# Side-chain swaps in a minibinder against a DUF5655 domain-containing protein

The starting design is a 63-residue helical minibinder whose second and third helices lie across strands and loops of its target, a DUF5655 domain-containing protein from Micrococcales.

Target sequence: MSDDVEPWTVERHLAAASAPSAALYERLDAVLRSFGPVRVSVSKTAVTFKGTRRGFAGARPKGDGLVGYLDLMRRLPEDPRIRSAVPYQRNLVVHQFRLLEDADLDDQFVAWLREGYDVGCGAHLQA

Starting design: MKKFTKEEIKRMYDNKDELLKSPYGIELWETLEFNIKNGITSKVAVDKLLQEFEDYIEEIKNQ

Computed backbone of the complex, before any changes:
């Protein structure tokens, strides 16, 4: 049976992940959901997290950590967890992130995730 | 470096009116249009937008 007809799910991503990576994914998911309602869309390349207005973040397991992206209204200061930052929409910059271990998901990163959630709910649309 | 193909751009414009029927689709269209018009060649942005576009089109097709 070809697996090219099987849909991608969060469970499928986590089944392929190391235990540390799966735990870190679940921790990131719980943080995002603590901010308010979140919907997800799952593809081969990522789980996309959506707020009430738009997608704002994505993540997938890689190695013992996570890789993903985060849409913010500003460019973040230099940080080893942020691999790139490029213009994405008139008021938005998309950042690629990499978390290598549990400690990388610290209070500062949680604050950045909250900024992203606010974008997911339309913060970038206010004058 | 990556760019949207002509076929991808055509497909996005062919679905514009459907995207504009919802607040989510309107926001997605504005982001797509920004990247098309400004000639964005970031692999991150192109891959992300293609995935978001196709996911949403599939979502509304199944309603």

From helix 2, binder Y24 and E27 meet target R54, while binder T31, F34 and N35 line the target segment from Y88 to R90. From helix 3, binder V44 touches target V94 and Q96, and binder A45, K48, L49 and E52 surround target Y88.

All structures are computed, and every statement about binding is a prediction from a modeled interface, not a measurement. Each variant is compared with the template, the best design up to that point.

## K48->M

Predicted binding deteriorates after K48->M. In helix 3, the lysine lies against target Y69, Y88 and V94, hydrogen-bonds to Y88 and forms a salt bridge with target D71. Methionine is similarly long but uncharged, and the variant cannot be placed reliably. The pairing with D71 probably matters, despite the like charge of target R54 nearby.

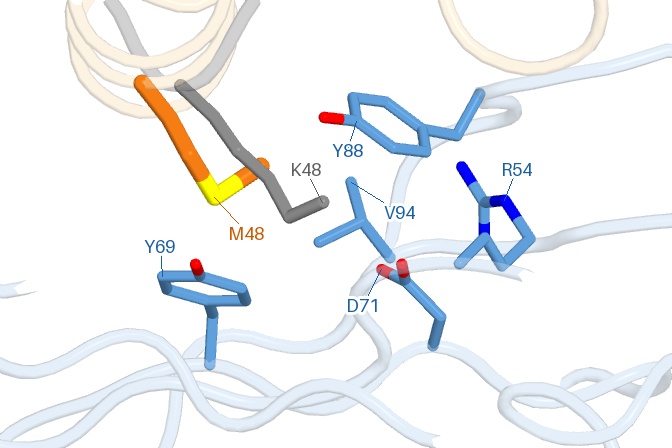
K48->M beside target R54, Y69, D71, Y88 and V94, with the old side chain gray, the new one orange and target residues blue. The close-ups each come from a single predicted structure, whose polar contacts are dashed; a bond that most other predictions lack is treated as absent in the text.

## T31->L

The T31->L variant's modeled affinity appears lower than the template's. The helix 2 threonine touches target Y88 and hydrogen-bonds to target Q89. Leucine yields no dependable complex, perhaps because it is too bulky for this spot.

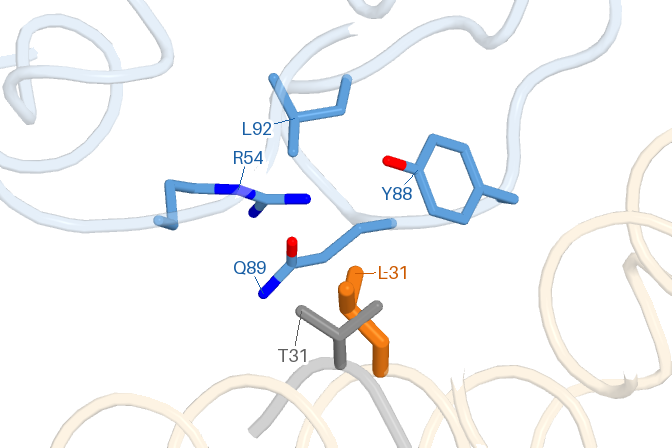
T31->L with target R54, Y88, Q89 and L92.

## E30->S

With E30->S, recognition of the target is expected to continue essentially unaltered. The glutamate, in helix 2, only grazes target Q89. Serine hydrogen-bonds to that residue without evident benefit, so the template keeps E30.

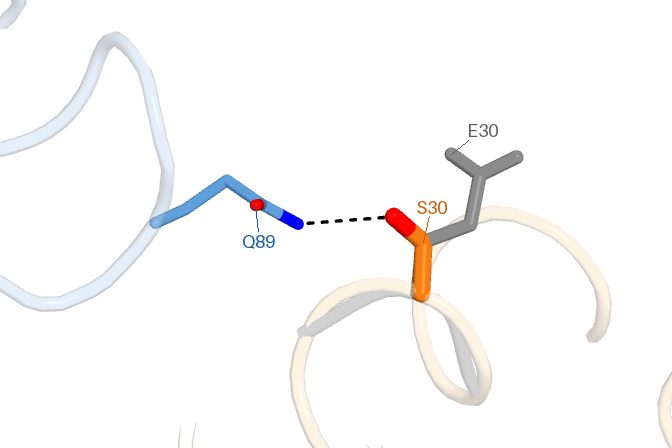
E30->S beside target Q89.

## E30->P

The E30->P variant's affinity is estimated to be lower than the template's, and its placement is uncertain. Since serine is tolerated, losing the glutamate's faint contact with target Q89 is an unlikely cause. Proline lacks a backbone amide hydrogen and probably distorts helix 2.

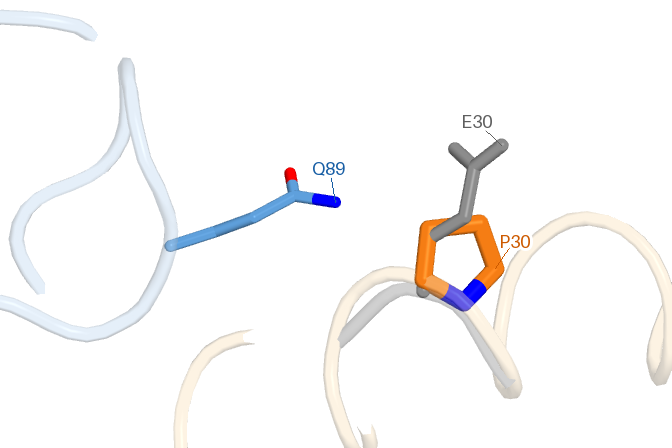
E30->P beside target Q89.

## E27->W

Introducing E27->W gives no real shift in predicted binding. The glutamate forms a salt bridge with target R54 and hydrogen-bonds to target Q89 and H124. Tryptophan instead spreads across target R54, Q89, L92, H124 and L125, while binder E52 picks up a salt bridge to R54. Broader packing may offset the lost polar bonds. The swap is not kept.

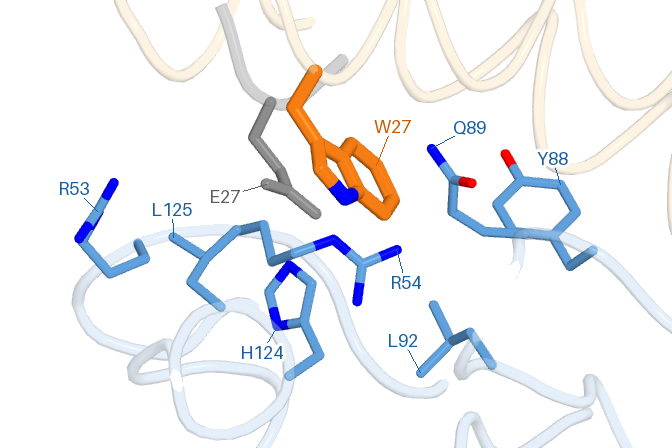
E27->W among target R53, R54, Y88, Q89, L92, H124 and L125.

## T31->V

Modeled binding improves after T31->V. Valine gives up the hydrogen bond to target Q89 but rests against both Y88 and Q89. Elsewhere, the backbone of binder P23 gains a hydrogen bond to target R53, and binder K48 loses its bond to Y88. Unlike leucine, valine retains threonine's compact branched shape, which suggests that size matters here. This variant becomes the template.

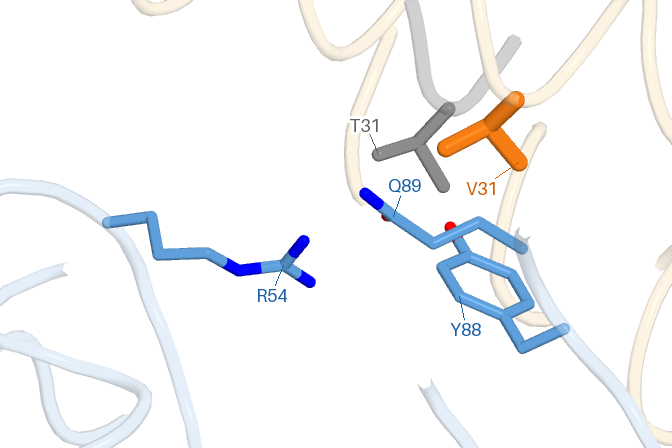
T31->V with target R54, Y88 and Q89.

## F34->W

Relative to the template, the F34->W variant seems to have lower predicted affinity. The helix 2 phenylalanine covers target P87, Y88, Q89 and R90. No trustworthy arrangement emerges with tryptophan, whose larger ring may not fit this stretch.

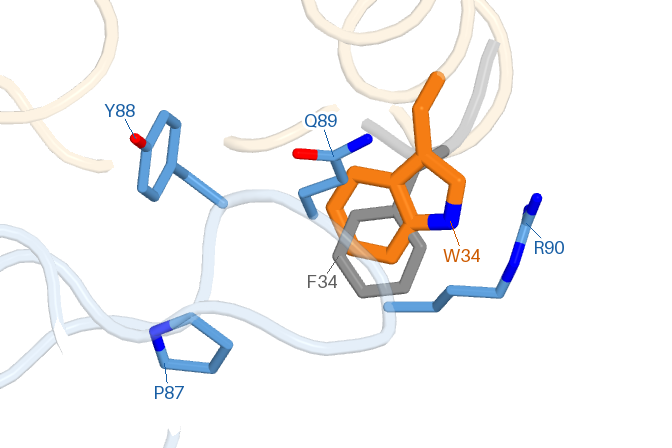
F34->W with target P87, Y88, Q89 and R90.

## N35->Q

With N35->Q, recognition is predicted to improve greatly. The helix 2 asparagine hydrogen-bonds to the backbone of target Y88, whereas the longer glutamine merely brushes that residue. Binder Q51 moves its hydrogen bond from target T48 to S43, and binder D55 loses a salt bridge with target K50. These contacts do not explain so large a gain. Q35 is carried forward.

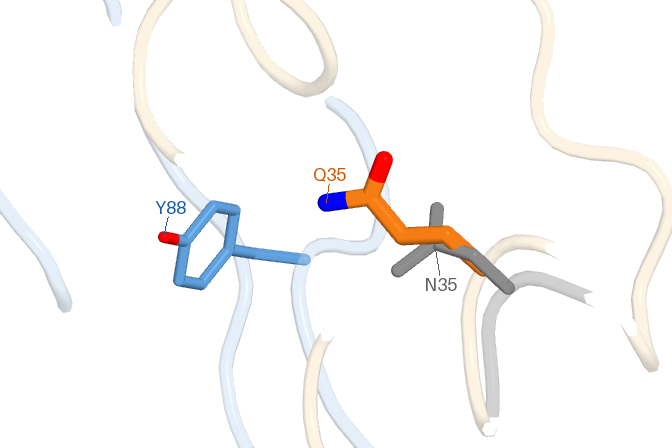
N35->Q beside target Y88.

## S42->W

The S42->W variant's affinity is estimated to be far below the template's. The serine sits in the loop before helix 3, against target V86. With tryptophan the binder finds no reliable position, possibly because the ring crowds the target or disturbs the loop.

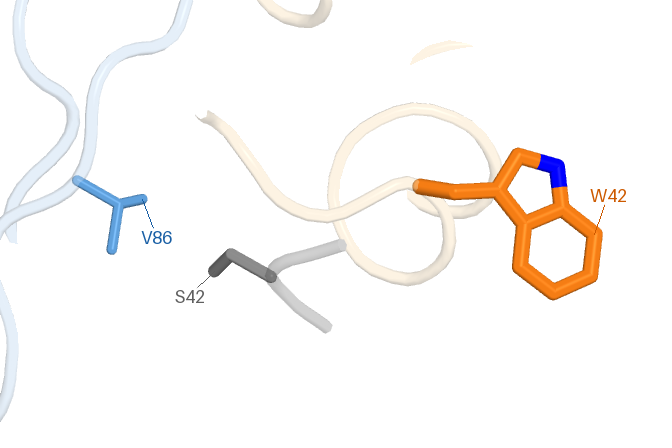
S42->W near target V86, with the variant laid onto the earlier design's pose.

## Y24->E

Introducing Y24->E leaves predicted binding about where it was. The helix 2 tyrosine leans on target R54, while glutamate forms salt bridges with target R39 and K50. Binder E27 meanwhile loses its packing against target Q89 and H124, so gains and losses may cancel. The template retains Y24.

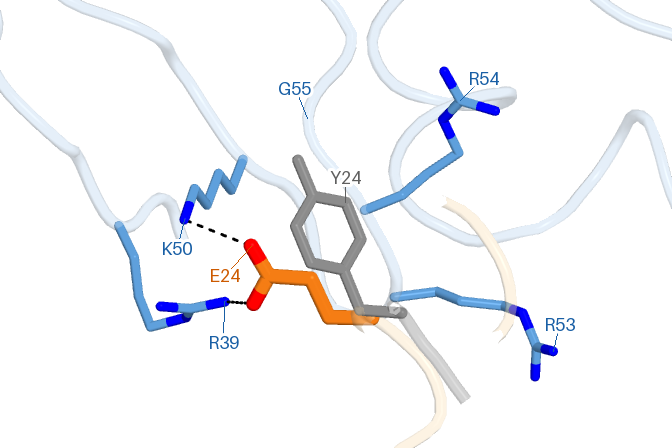
Y24->E among target R39, K50, R53, R54 and G55.

## E52->K

Predicted binding deteriorates sharply after E52->K. The helix 3 glutamate hydrogen-bonds to target Y69 and Y88, although it lies near the like-charged target D71. The lysine variant has no credible docking. It cannot accept those hydrogen bonds, and it plausibly adds unwelcome positive charge near target R54 and binder K48.

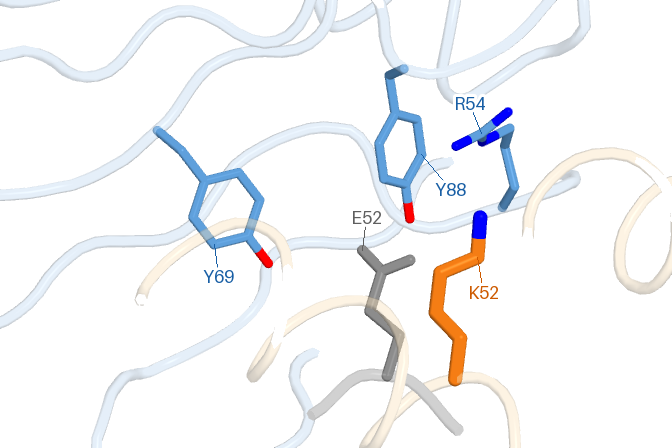
E52->K with target R54, Y69 and Y88.

## V31->T

The V31->T variant's modeled affinity appears higher than the template's. Threonine keeps valine's contacts with target Y88 and Q89 and restores the hydrogen bond to Q89. Binder Q35 now bonds to the backbone of Y88, and binder D55 regains its salt bridge with target K50.

Valine is preferred alongside N35 and threonine alongside Q35, so the choice seems to depend on this neighbor one helical turn away. T31 returns to the template.

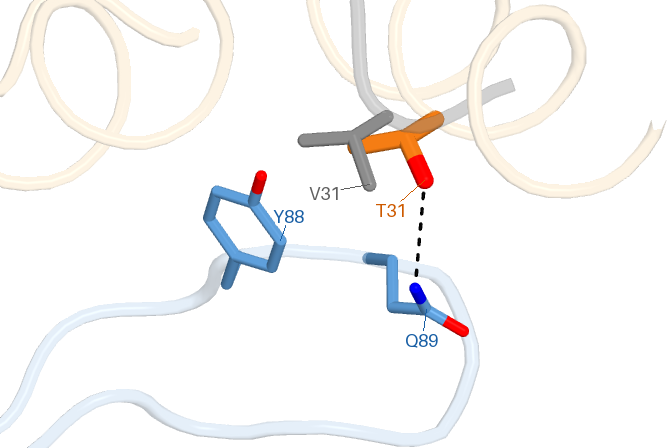
V31->T with target Y88 and Q89.

## K48->H

With K48->H, recognition is expected to deteriorate greatly. Histidine touches and hydrogen-bonds to target T48 and Y69, but loses the lysine's contacts with target Y88 and V94 and its salt bridge with D71. Binder P23 and Y24 also part from target R53. Together with the methionine result, this suggests that the position needs both reach and positive charge.

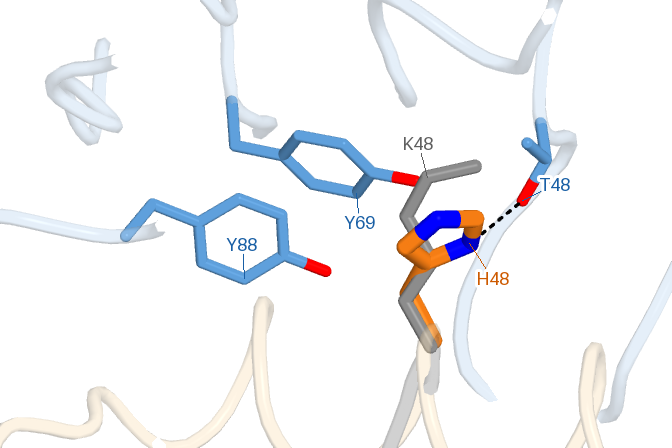
K48->H with target T48, Y69 and Y88, with the old binder laid onto the new pose.

## Q51->F

The Q51->F variant's affinity is estimated to be higher than the template's. The helix 3 glutamine has no persistent partner in this template, whereas phenylalanine settles against target T48. Binder F34 also regains target P87, while binder V44 leaves target V86. The ring probably helps by covering otherwise unused strand surface. F51 joins the template.

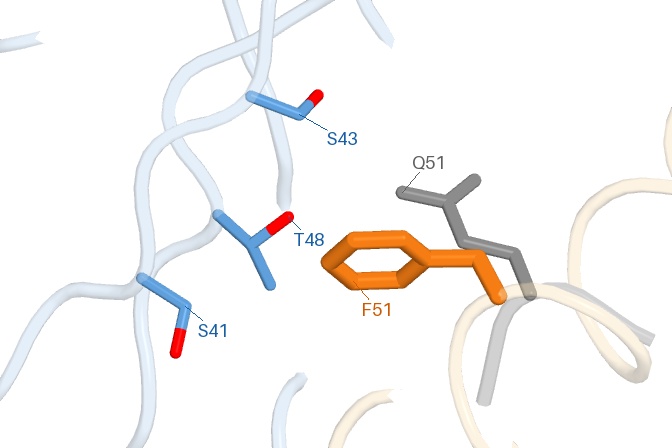
Q51->F with target S41, S43 and T48.

## E27->D

Introducing E27->D brings a steep decline in predicted binding. Aspartate keeps the salt bridge with target R54 and hydrogen bonds to target Q89 and H124. It loses the salt bridge that glutamate now makes with target R53, along with the packing against H124. Since uncharged tryptophan is tolerated in the starting design, short reach is a likelier cause than charge pairing alone, though the contacts explain the size of the drop poorly.

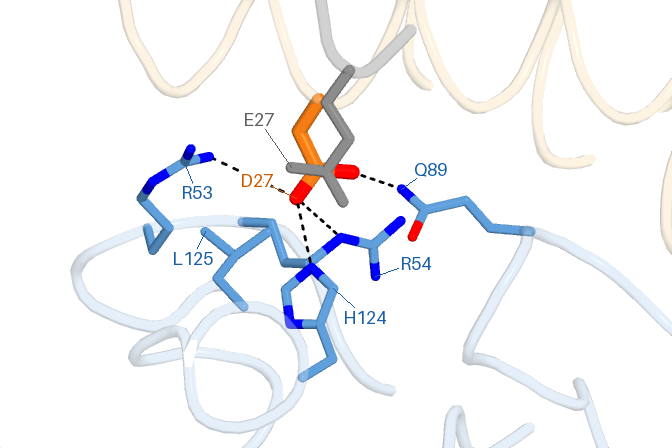
E27->D among target R53, R54, Q89, H124 and L125.

## L49->F

Modeled binding remains comparable after L49->F. Both helix 3 residues lie against target Y88 and hydrogen-bond to it through their backbone, so the larger side chain apparently adds little. L49 stays.

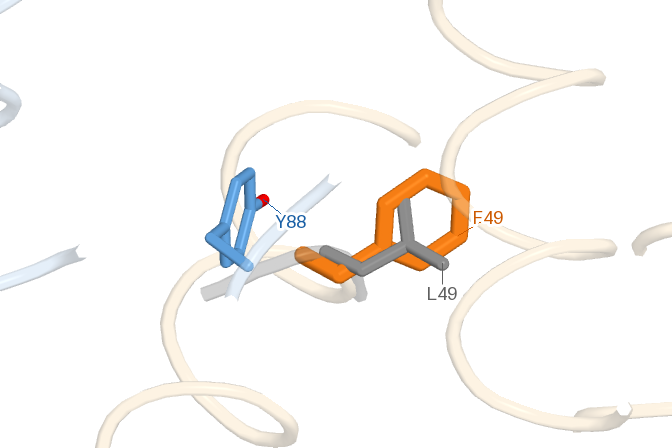
L49->F beside target Y88.

## Y24->E

On the template carrying T31 and F51, the Y24->E variant's predicted affinity appears lower. The tyrosine now rests against both target R53 and R54. Glutamate only skims R53, without the salt bridges to target R39 and K50 seen earlier. The lost ring contacts therefore seem to go uncompensated, and Y24 is retained.

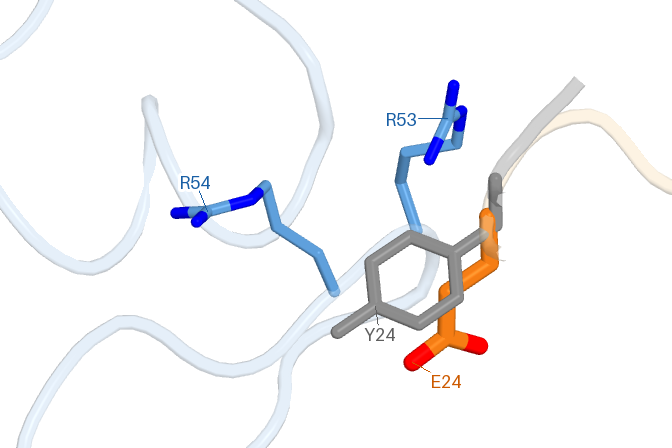
Y24->E with target R53 and R54.

## The final design

The best design combines N35->Q and Q51->F, with position 31 back at threonine. It is predicted to bind far better than the starting design, with a confidently modeled interface.

Final design: MKKFTKEEIKRMYDNKDELLKSPYGIELWETLEFQIKNGITSKVAVDKLLFEFEDYIEEIKNQ

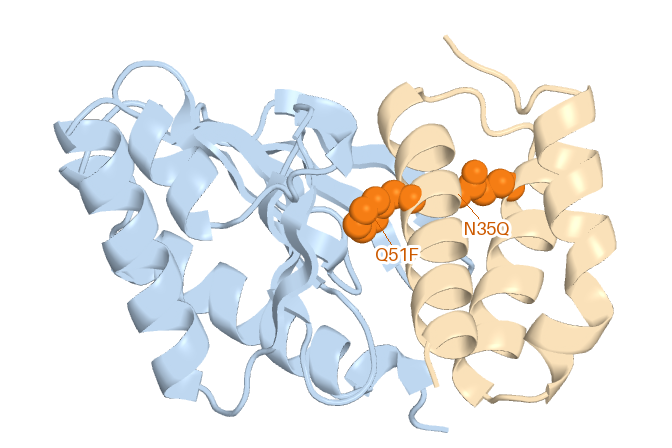
The whole final complex, with the target pale blue, the binder pale orange and side chains that differ from the start as orange spheres.

## What the predictions favor for this target

The interface centers on target Y88, surrounded by binder T31, F34, Q35, K48, L49 and E52. The predictions favor a small branched residue at binder position 31, phenylalanine at 34 and glutamine at 35, with threonine preferred at 31 once Q35 is present. In helix 3, they favor lysine at 48 to reach target D71, glutamate at 52 between target R54 and Y88, and phenylalanine at 51 over target T48. Leucine and phenylalanine serve about equally at 49.

Around target R53, R54 and H124, the models favor tyrosine at binder position 24 and a long side chain at 27, where the final design keeps glutamate. They disfavor extra bulk at 31, 34 and 42, proline at 30, shortening E27, replacing the charged K48 and reversing the charge at 52. New polar contacts alone need not improve predicted binding, and a swap is worth reassessing whenever the template changes.